# Edits to a nanobody against a CarD-like/TRCF RNAP-interacting domain-containing protein

The target was the CarD-like/TRCF RNAP-interacting domain-containing protein, possibly shown as a single domain: MYTVGSKVIHPLHGMGTVEKVEEKTILGQMSKFACISFQNDRLKIMVNLEQRNSMIRPLVEASEIDRVMDHMRNCEGNLPTKSSERYNINLKKIKSCDIYQLAEVVRDLTGLSRQKKLSPKEQQMLKQSRKMLSVEFSYVTNRDEEEMEALVDATCRNEETEVLIATA

The starting binder was a nanobody (VHH), numbered, like the target, sequentially along the chain: QVQLQESGGGLVQPGGSLRLSCAASGDVSSIDLMGWYRQSPGKQRELVATIDNDGDKLHVYSVKGRFTISRENAKNAWYLQMNSLKPEDTGVYYCHAVGIAFPGSWGQGTQVTVSS

Here is the predicted structure of the unmutated complex.
Amino acid sequence: MYTVGSKVIHPLHGMGTVEKVEEKTILGQMSKFACISFQNDRLKIMVNLEQRNSMIRPLVEASEIDRVMDHMRNCEGNLPTKSSERYNINLKKIKSCDIYQLAEVVRDLTGLSRQKKLSPKEQQMLKQSRKMLSVEFSYVTNRDEEEMEALVDATCRNEETEVLIATA
Amino acid sequence: QVQLQESGGGLVQPGGSLRLSCAASGDVSSIDLMGWYRQSPGKQRELVATIDNDGDKLHVYSVKGRFTISRENAKNAWYLQMNSLKPEDTGVYYCHAVGIAFPGSWGQGTQVTVSS
């Protein structure tokens, strides 16, 4: 559901805001278009909201965050030993625009980083992926971004954490 | 860390063709998505087409069938082939690169003018 002021996620541009929604008739069919702004490079794009491959999604519901955290806690990753192969696998997960797959990237790279040094590109990927989760969680729960990042980190270390959203 | 340089713009009659090029230098392996954008006078910069590292392409409806984005891996170059050009396609065309590990980089733009 996209209205003016709504937040959206693009897997590479991050969180954006719907600035305007327009309905246009193209070839006899009405389509909804959104003008979305992203803070990165002050990017603004027009997206057909009814096109399936738009590369955007709405934010998850607050009630779903604990399920994402459970998935991250319980998933088992088998990353290849070669860093270029790991990078490609994880990039595909990020580009899927699926928060559960993004959570797998964060969990798997965090786990690997405790055992060995990540490549520079993997370090940057982990940093950005953790930020993307924390920013979305912060916005959806109305809690501090640093608090959410700490929660994500604790979950990746399989530490005891409170149920986050029962009262959201 | 990534520098982009567009070329290939110019003046063309309606129905004509142009091929825009975007040459990348620096840490080009950090590019996960390349896009072409255009800005018409008095309007916001709008997406035209994208291509990712897997070669997956997206073209906006107004240019689908007329424009084609492509990549030449050996040259670190991206292209926008523009056919059947219309006056409405007039504007400054920019390439934009982004990756999961870098926030994005724009070229300086190349002017495309379609008029009789």

Nothing described here was made or tested in a laboratory; the structures and the effects on binding alike are computed predictions.

## 1. p.Asp52Ile + p.Ile100Phe

The first round replaced an acid in CDR2 and an aliphatic residue in CDR3 of the starting design. Predicted affinity was far lower, and the starting design remained the parent. In the parent, Asp52 formed a salt bridge with target Lys95, on a helix; Ile52 packed on Met55 instead. The neighboring binder residue Asp54 also lost its salt bridge with Lys95. At position 100, Phe kept Leu12, Ile94 and Met125 and Gln128 of the target, gave up Tyr87, and reached Ser129 and Met132. The loss of negative charge facing Lys95 probably contributed, though the two edits were not separated.

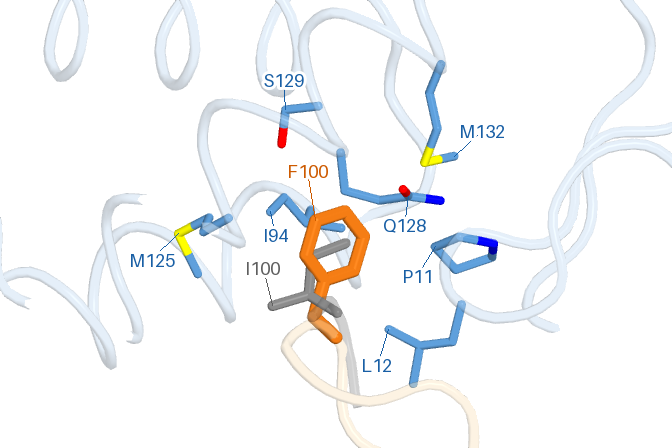
Close-up of p.Ile100Phe with target residues Pro11, Leu12, Ile94, Met125, Gln128, Ser129 and Met132; the old side chain is gray, the new one orange and the target blue. Dashes in these pictures mark polar contacts in a single prediction; the description keeps to bonds found in a majority of the models.

## 2. p.Asp52Trp + p.Gly104Glu

This round put a large aromatic at position 52 in CDR2 and an acid at position 104 in CDR3. The pair came out ahead in the prediction and became the new parent. Asp52 had bridged to Lys95; Trp52 packed on Pro11 and Leu12 in a target loop and on Lys95 itself. Gly104 had made only slight contact with Asp41, and Glu104 made similarly slight contact with Gln39, Arg42 and Leu43. Binder Asp56 gained a salt bridge with Lys95. A plausible reading is that the bulky Trp covered nonpolar surface while other acids still answered the lysine, but neither edit can be credited alone.

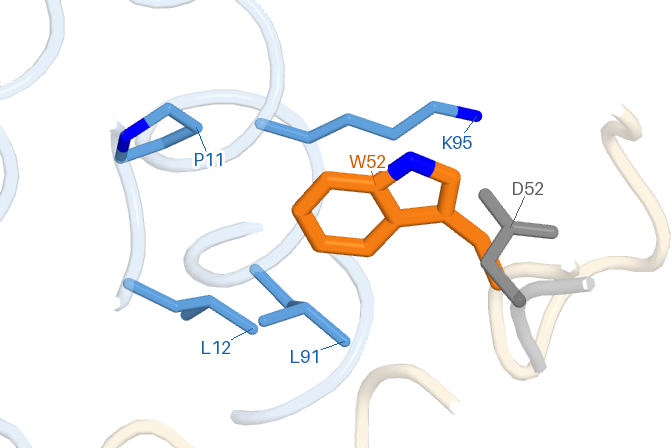
Close-up of p.Asp52Trp with target residues Pro11, Leu12, Leu91 and Lys95.

## 3. p.Asp56Trp

A single edit exchanged the CDR2 acid at position 56 for Trp. The modelled interaction became much weaker, and the parent was kept. Asp56 had both packed on Lys95 and formed a salt bridge with it. Trp56 did neither, packing on Asn53 in a target loop. Because nothing else was changed, the drop belongs to this edit; the likely reason is that a neutral side chain cannot replace the acid's charge pairing with lysine.

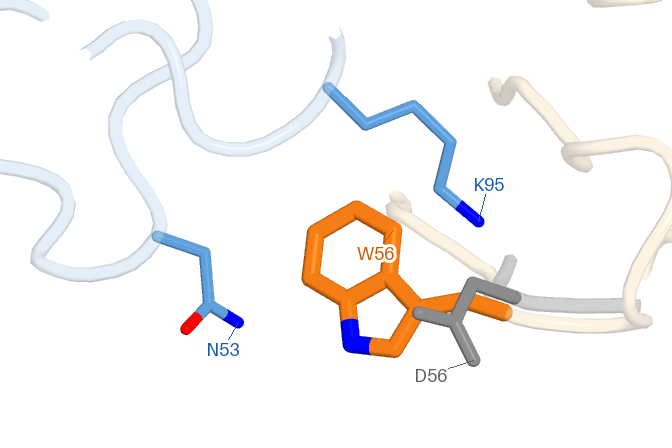
Close-up of p.Asp56Trp with target residues Asn53 and Lys95.

## 4. p.Asp32Tyr + p.Asp54Asn + p.Ala101Gly

Three loops were edited together: CDR1 at position 32, CDR2 at 54 and CDR3 at 101. The set was expected to reduce affinity strongly, so the parent stood. There, Asp32 hydrogen-bonded to target Tyr87 and packed on Tyr87 and Leu91, Asp54 formed a salt bridge with Lys95, and Ala101 packed on Gln124. The variant could not be placed with confidence, so its new contacts are unknown. Asn54 carries no charge to pair with Lys95, which may account for part of the loss.

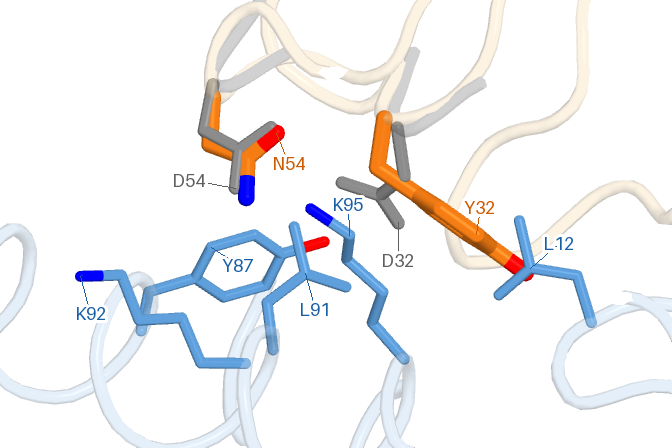
Close-up of p.Asp32Tyr and p.Asp54Asn, the variant laid onto the earlier design's pose, with target residues Leu12, Tyr87, Leu91, Lys92 and Lys95.

## 5. p.Asp32Glu + p.Leu33Glu + p.Trp52Asp

Here two adjacent CDR1 residues became Glu and Trp52 in CDR2 returned to Asp. Predicted affinity fell far below that of the parent, which was retained. The parent's Asp32 engaged Tyr87 and Leu91, its Leu33 packed on Leu12, and its Trp52 covered Pro11, Leu12 and Lys95. No reliable placement was obtained for the variant. Putting a charged side chain at position 33, where Leu had met a nonpolar target residue, was probably unfavorable, but the shares of the three edits remain unknown.

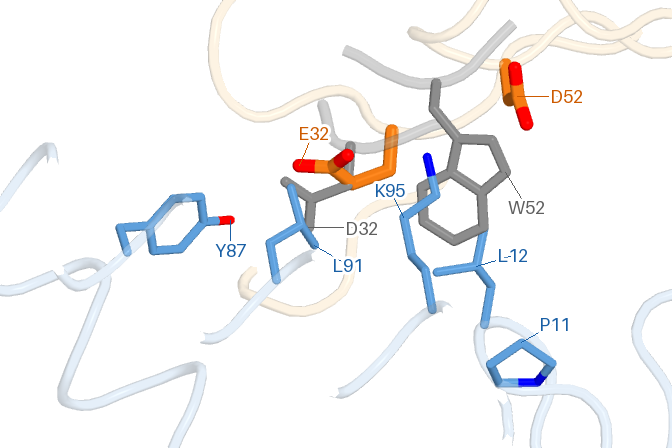
Close-up of p.Asp32Glu and p.Trp52Asp with target residues Pro11, Leu12, Tyr87, Leu91 and Lys95.

## 6. p.Trp52Asp + p.Asn53Ser + p.Glu104Gly

This round restored the starting residues at positions 52 and 104 and added Ser at 53 in CDR2. It came out behind in the prediction, by a plain margin, and the parent did not change. Asp52 regained a salt bridge with Lys95 but lost the packing on Pro11 and Leu12 that Trp52 had provided, while Asp56 lost its own salt bridge with Lys95. Ser53 touched Leu91 and Lys95 only lightly, much as Asn53 had touched Leu91. Gly104 exchanged slight contacts with Gln39, Arg42 and Leu43 for one with Asp41. One acid seems simply to have taken another's place at the lysine, at the cost of nonpolar cover.

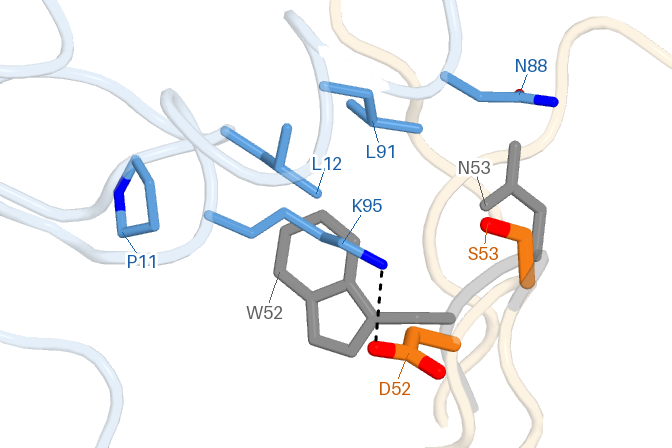
Close-up of p.Trp52Asp and p.Asn53Ser with target residues Pro11, Leu12, Asn88, Leu91 and Lys95.

## 7. p.Asp32Gln + p.Trp52Asp

One CDR1 edit, acid to neutral amide, was paired with the return of Asp at position 52. The modelled interaction was far weaker and the parent was carried on. Its Asp32 had hydrogen-bonded to Tyr87 and packed on Tyr87 and Leu91; its Trp52 had packed on Pro11, Leu12 and Lys95. The variant's pose was too uncertain to show what replaced these contacts. The smaller, charged Asp52 probably covered the nonpolar loop less well than Trp, but the effect of Gln32 cannot be separated.

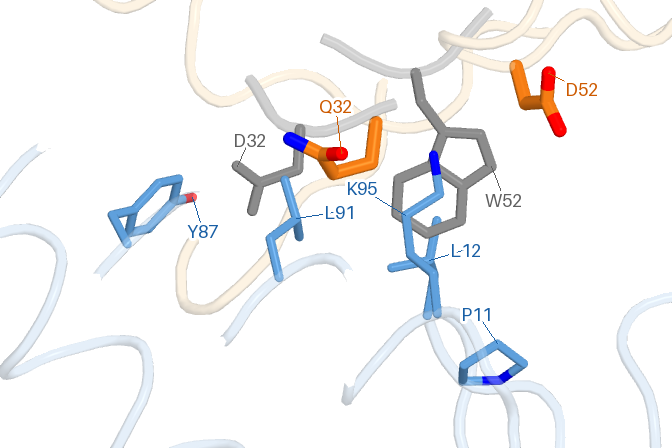
Close-up of p.Asp32Gln and p.Trp52Asp with target residues Pro11, Leu12, Tyr87, Leu91 and Lys95.

## 8. p.Asp54Glu

This lone CDR2 edit lengthened an acid without altering its charge. Predicted affinity was plainly lower, and the parent was left in place. Asp54 had formed a salt bridge with Lys95; Glu54 kept that bridge and also packed on the same lysine. The contacts therefore do not explain the decline. The extra length may fit less well here, but that is only an inference from size.

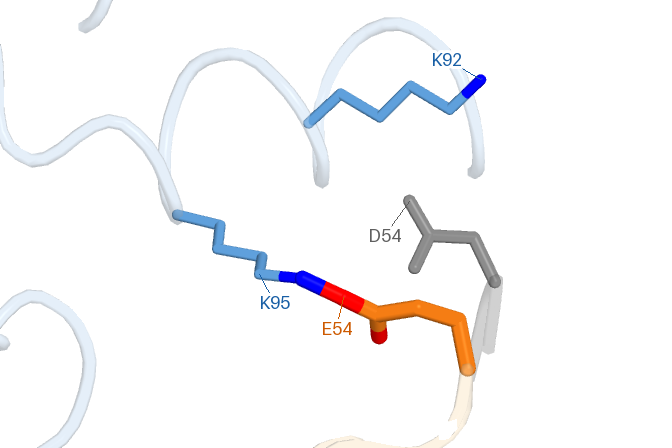
Close-up of p.Asp54Glu with target residues Lys92 and Lys95.

## 9. p.Ile100Met

In CDR3, one nonpolar side chain replaced another at position 100. The edit was predicted to enhance affinity, and the Met100 design became the parent. Ile100 had packed on Leu12, Tyr87, Ile94, Met125 and Gln128. Met100 kept all of these except Tyr87. Since the list of contacts grew shorter, it does not account for the improvement; what can be said is that the nonpolar character of the position was preserved. As a single edit, the gain is its own.

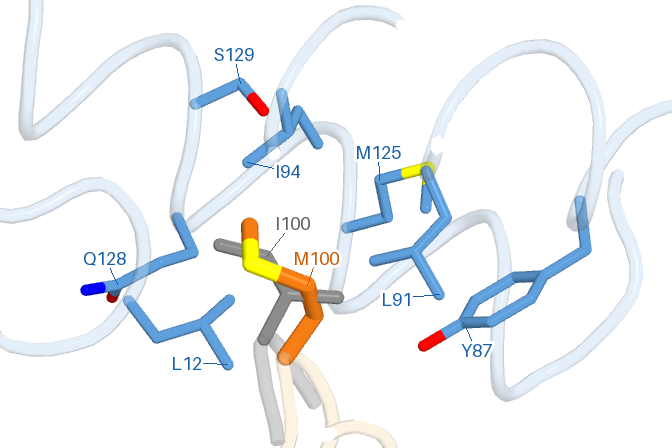
Close-up of p.Ile100Met with target residues Leu12, Tyr87, Leu91, Ile94, Met125, Gln128 and Ser129.

## 10. p.Asp32Gln + p.Trp52Asp

The pair from round 7 was applied again, now alongside Met100. Affinity was again predicted to be much lower, and the parent held. The same interactions were at stake: Asp32 with Tyr87 and Leu91, and Trp52 with Pro11, Leu12 and Lys95. Once more the model gave no dependable pose for the variant. Met100 evidently did not compensate for the pair, and the loss of Trp52's nonpolar bulk remains a reasonable partial explanation.

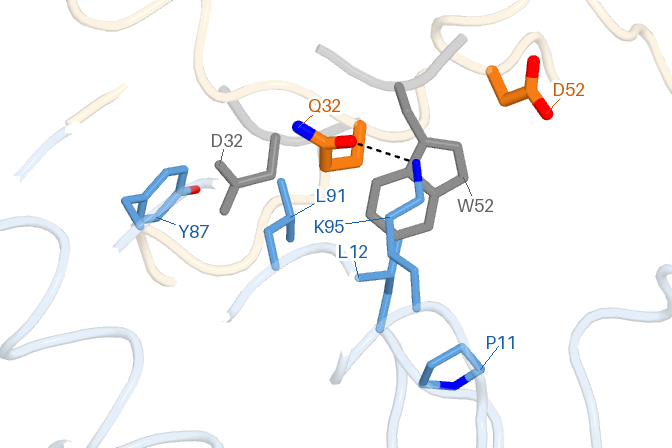
Close-up of p.Asp32Gln and p.Trp52Asp with target residues Pro11, Leu12, Tyr87, Leu91 and Lys95.

## 11. p.Asp32Val + p.Met100Asn + p.Ala101Thr

One edit in CDR1 was combined with two neighboring ones in CDR3. The result was far behind in the prediction, leaving the parent as it was. Asp32 had contacted Tyr87 and Leu91, Met100 had packed on Leu12, Ile94, Met125 and Gln128, and Ala101 had lightly touched Tyr87 and Gln124. The variant's arrangement could not be modelled with confidence. Polar Asn was probably a poor substitute for Met among largely nonpolar target side chains, though the other two edits may also have mattered.

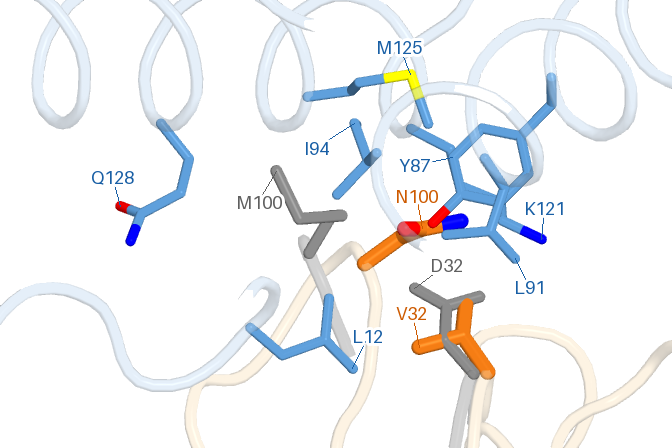
Close-up of p.Met100Asn and p.Asp32Val, the variant laid onto the earlier design's pose, with target residues Leu12, Tyr87, Leu91, Ile94, Lys121, Met125 and Gln128.

## 12. p.Trp52Glu + p.Asp56Glu + p.Leu58His

All three edits fell in CDR2. Together they were expected to reduce affinity by a large amount, and the parent was kept. Trp52 had packed on Pro11, Leu12 and Lys95, Asp56 had packed on and bridged to Lys95, and Leu58 had packed on Met55. The variant's contacts could not be assigned reliably. Two nonpolar side chains gave way to more polar ones beside nonpolar target residues, a likely but unisolated cause.

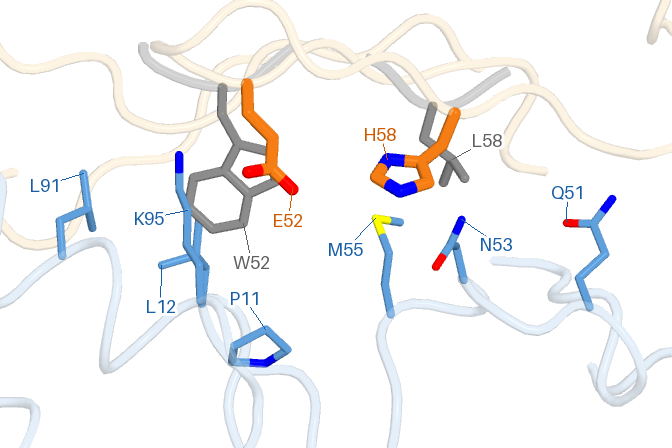
Close-up of p.Trp52Glu and p.Leu58His with target residues Pro11, Leu12, Gln51, Asn53, Met55, Leu91 and Lys95.

## 13. p.Ser29Asn + p.Leu33Tyr + p.Asp54Glu

Two CDR1 positions and one in CDR2 were edited. Predicted affinity was far lower, so the parent remained. The contacts looked largely intact: residue 29 kept its backbone hydrogen bond to Lys121, Tyr33 held Leu12 and added Met55, and Glu54 kept the salt bridge with Lys95. Only the packing of binder Val98 on His13 disappeared. That seems too little to explain so large a drop. Glu54 had been unfavorable alone in round 8, and may have contributed here.

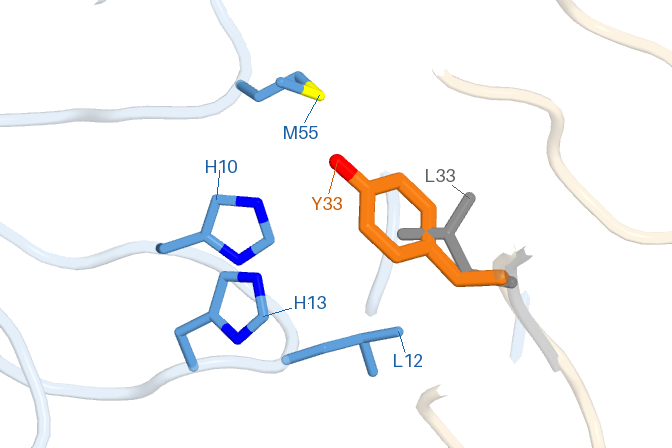
Close-up of p.Leu33Tyr with target residues His10, Leu12, His13 and Met55.

## 14. p.Ser29Asp + p.Val98Met + p.Phe102Ile

This round joined a CDR1 edit to two in CDR3. The modelled interaction became stronger, and the triple variant was the new parent. Asp29 kept the backbone hydrogen bond to Lys121, Met98 packed on Leu12 and His13 as Val98 had, and residue 102 had no steady target contact before or after. The contacts thus leave the gain unexplained. An added negative charge near Lys121 may have helped, but no edit was tested alone.

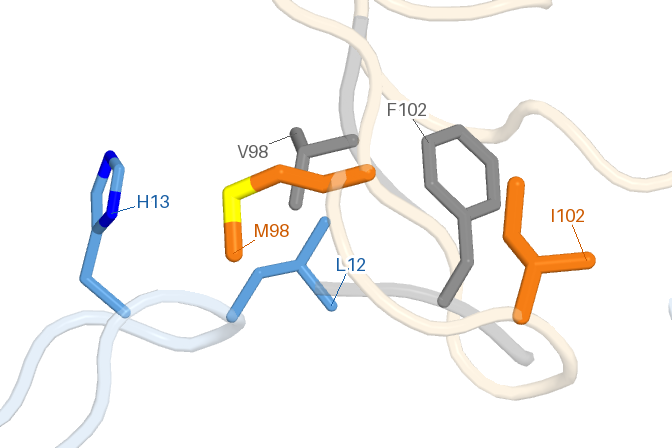
Close-up of p.Val98Met and p.Phe102Ile with target residues Leu12 and His13.

## 15. p.Asp54Ser + p.Met100Val + p.Glu104Ser

One CDR2 edit and two CDR3 edits each introduced a smaller side chain. Predicted affinity was plainly lower, and the parent stayed. Ser54 replaced the salt bridge to Lys95 with a hydrogen bond. Val100 kept Met125 and Gln128 but lost Leu12 and Ile94, and Ser104 lost the hydrogen bond Glu104 had made to Gln39. Reduced size and charge offer a plausible joint explanation.

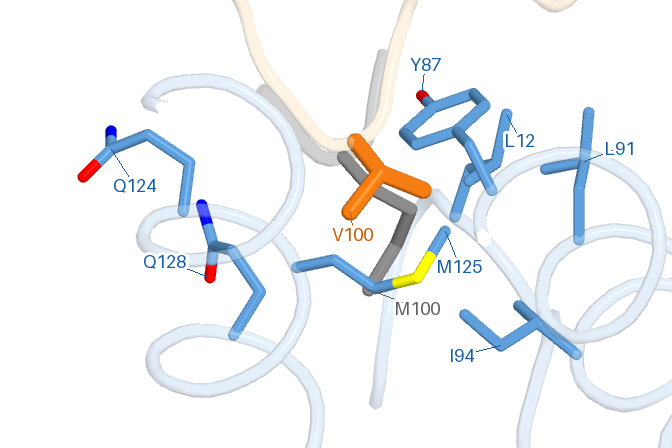
Close-up of p.Met100Val with target residues Leu12, Tyr87, Leu91, Ile94, Gln124, Met125 and Gln128.

## 16. p.Asp32Gln + p.Trp52Asp + p.Asn53Ser

The pair from rounds 7 and 10 was joined by Ser53. The set came out far behind in the prediction, and the parent was unchanged. This time the contacts could be read: Gln32 kept Leu91 but lost Tyr87, while Asp52 and Ser53 each touched Lys95 only slightly. Elsewhere, Asp29 lost its backbone hydrogen bond to Lys121, and Asp56 lost both its packing on and its salt bridge with Lys95. Losing Trp52's bulk probably weakened the nonpolar contact, within a wider disruption.

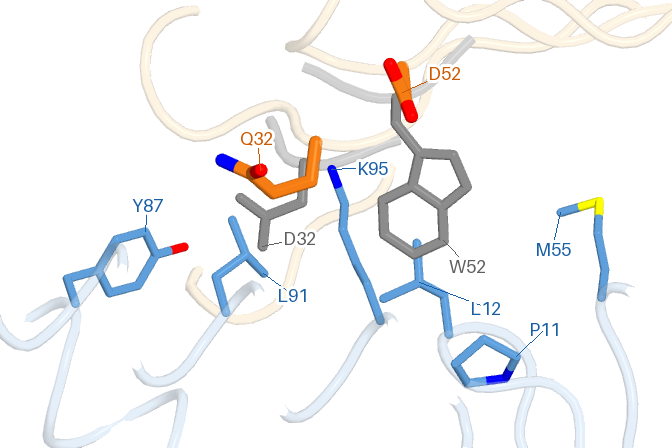
Close-up of p.Asp32Gln and p.Trp52Asp with target residues Pro11, Leu12, Met55, Tyr87, Leu91 and Lys95.

## Final design

The best design was the parent from round 14, carrying p.Ser29Asp, p.Asp52Trp, p.Val98Met, p.Ile100Met, p.Phe102Ile and p.Gly104Glu. Its predicted affinity was far higher than that of the starting design, and its interface was modelled with confidence.

Final binder sequence: QVQLQESGGGLVQPGGSLRLSCAASGDVDSIDLMGWYRQSPGKQRELVATIWNDGDKLHVYSVKGRFTISRENAKNAWYLQMNSLKPEDTGVYYCHAMGMAIPESWGQGTQVTVSS

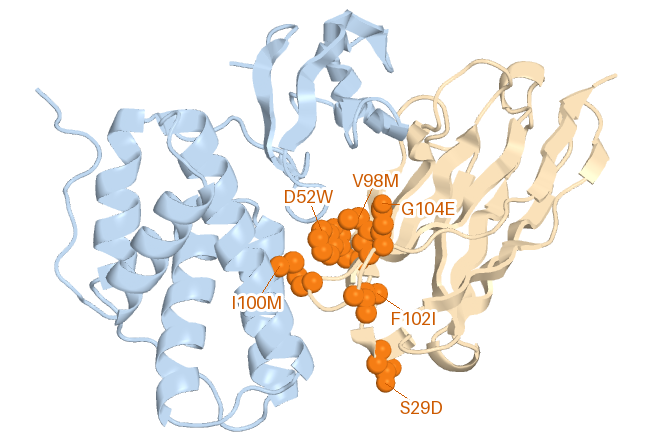
The whole final complex, with the target pale blue, the binder pale orange and the side chains that differ from the start shown as orange spheres.

## What this target wants from a binder

The predictions favor acids around target Lys95. Asp56 has the clearest support, since Trp there was strongly unfavorable by itself. Asp is also preferred at 54: Glu alone was worse, and Asn and Ser appeared only in losing combinations. Keeping the charge is therefore not sufficient; side-chain length seems to matter too.

Nonpolar bulk is favored against Leu12 and its surroundings. Trp52 suits Pro11, Leu12 and Lys95, though it arrived with Glu104 and was never isolated. Met100 is the best-supported choice facing Leu12, Ile94, Met125 and Gln128, having improved on Ile alone. Leu33 and Met98 also meet Leu12; Glu or Tyr at 33 appeared only in losing sets, and Met98 gained its place alongside two other edits.

Asp32 is worth keeping for Tyr87 and Leu91: Tyr, Glu, Gln and Val all accompanied large predicted losses, always with other edits. Glu104 offers a hydrogen bond to Gln39, and residue 29 a backbone hydrogen bond to Lys121. The framework contacts, including Tyr37 and Trp106 on Leu43, were never edited, so their importance is untested.

The predictions advise against removing the acids near Lys95, placing polar groups at position 100, or giving up Trp52 to regain a salt bridge that neighboring acids already supply.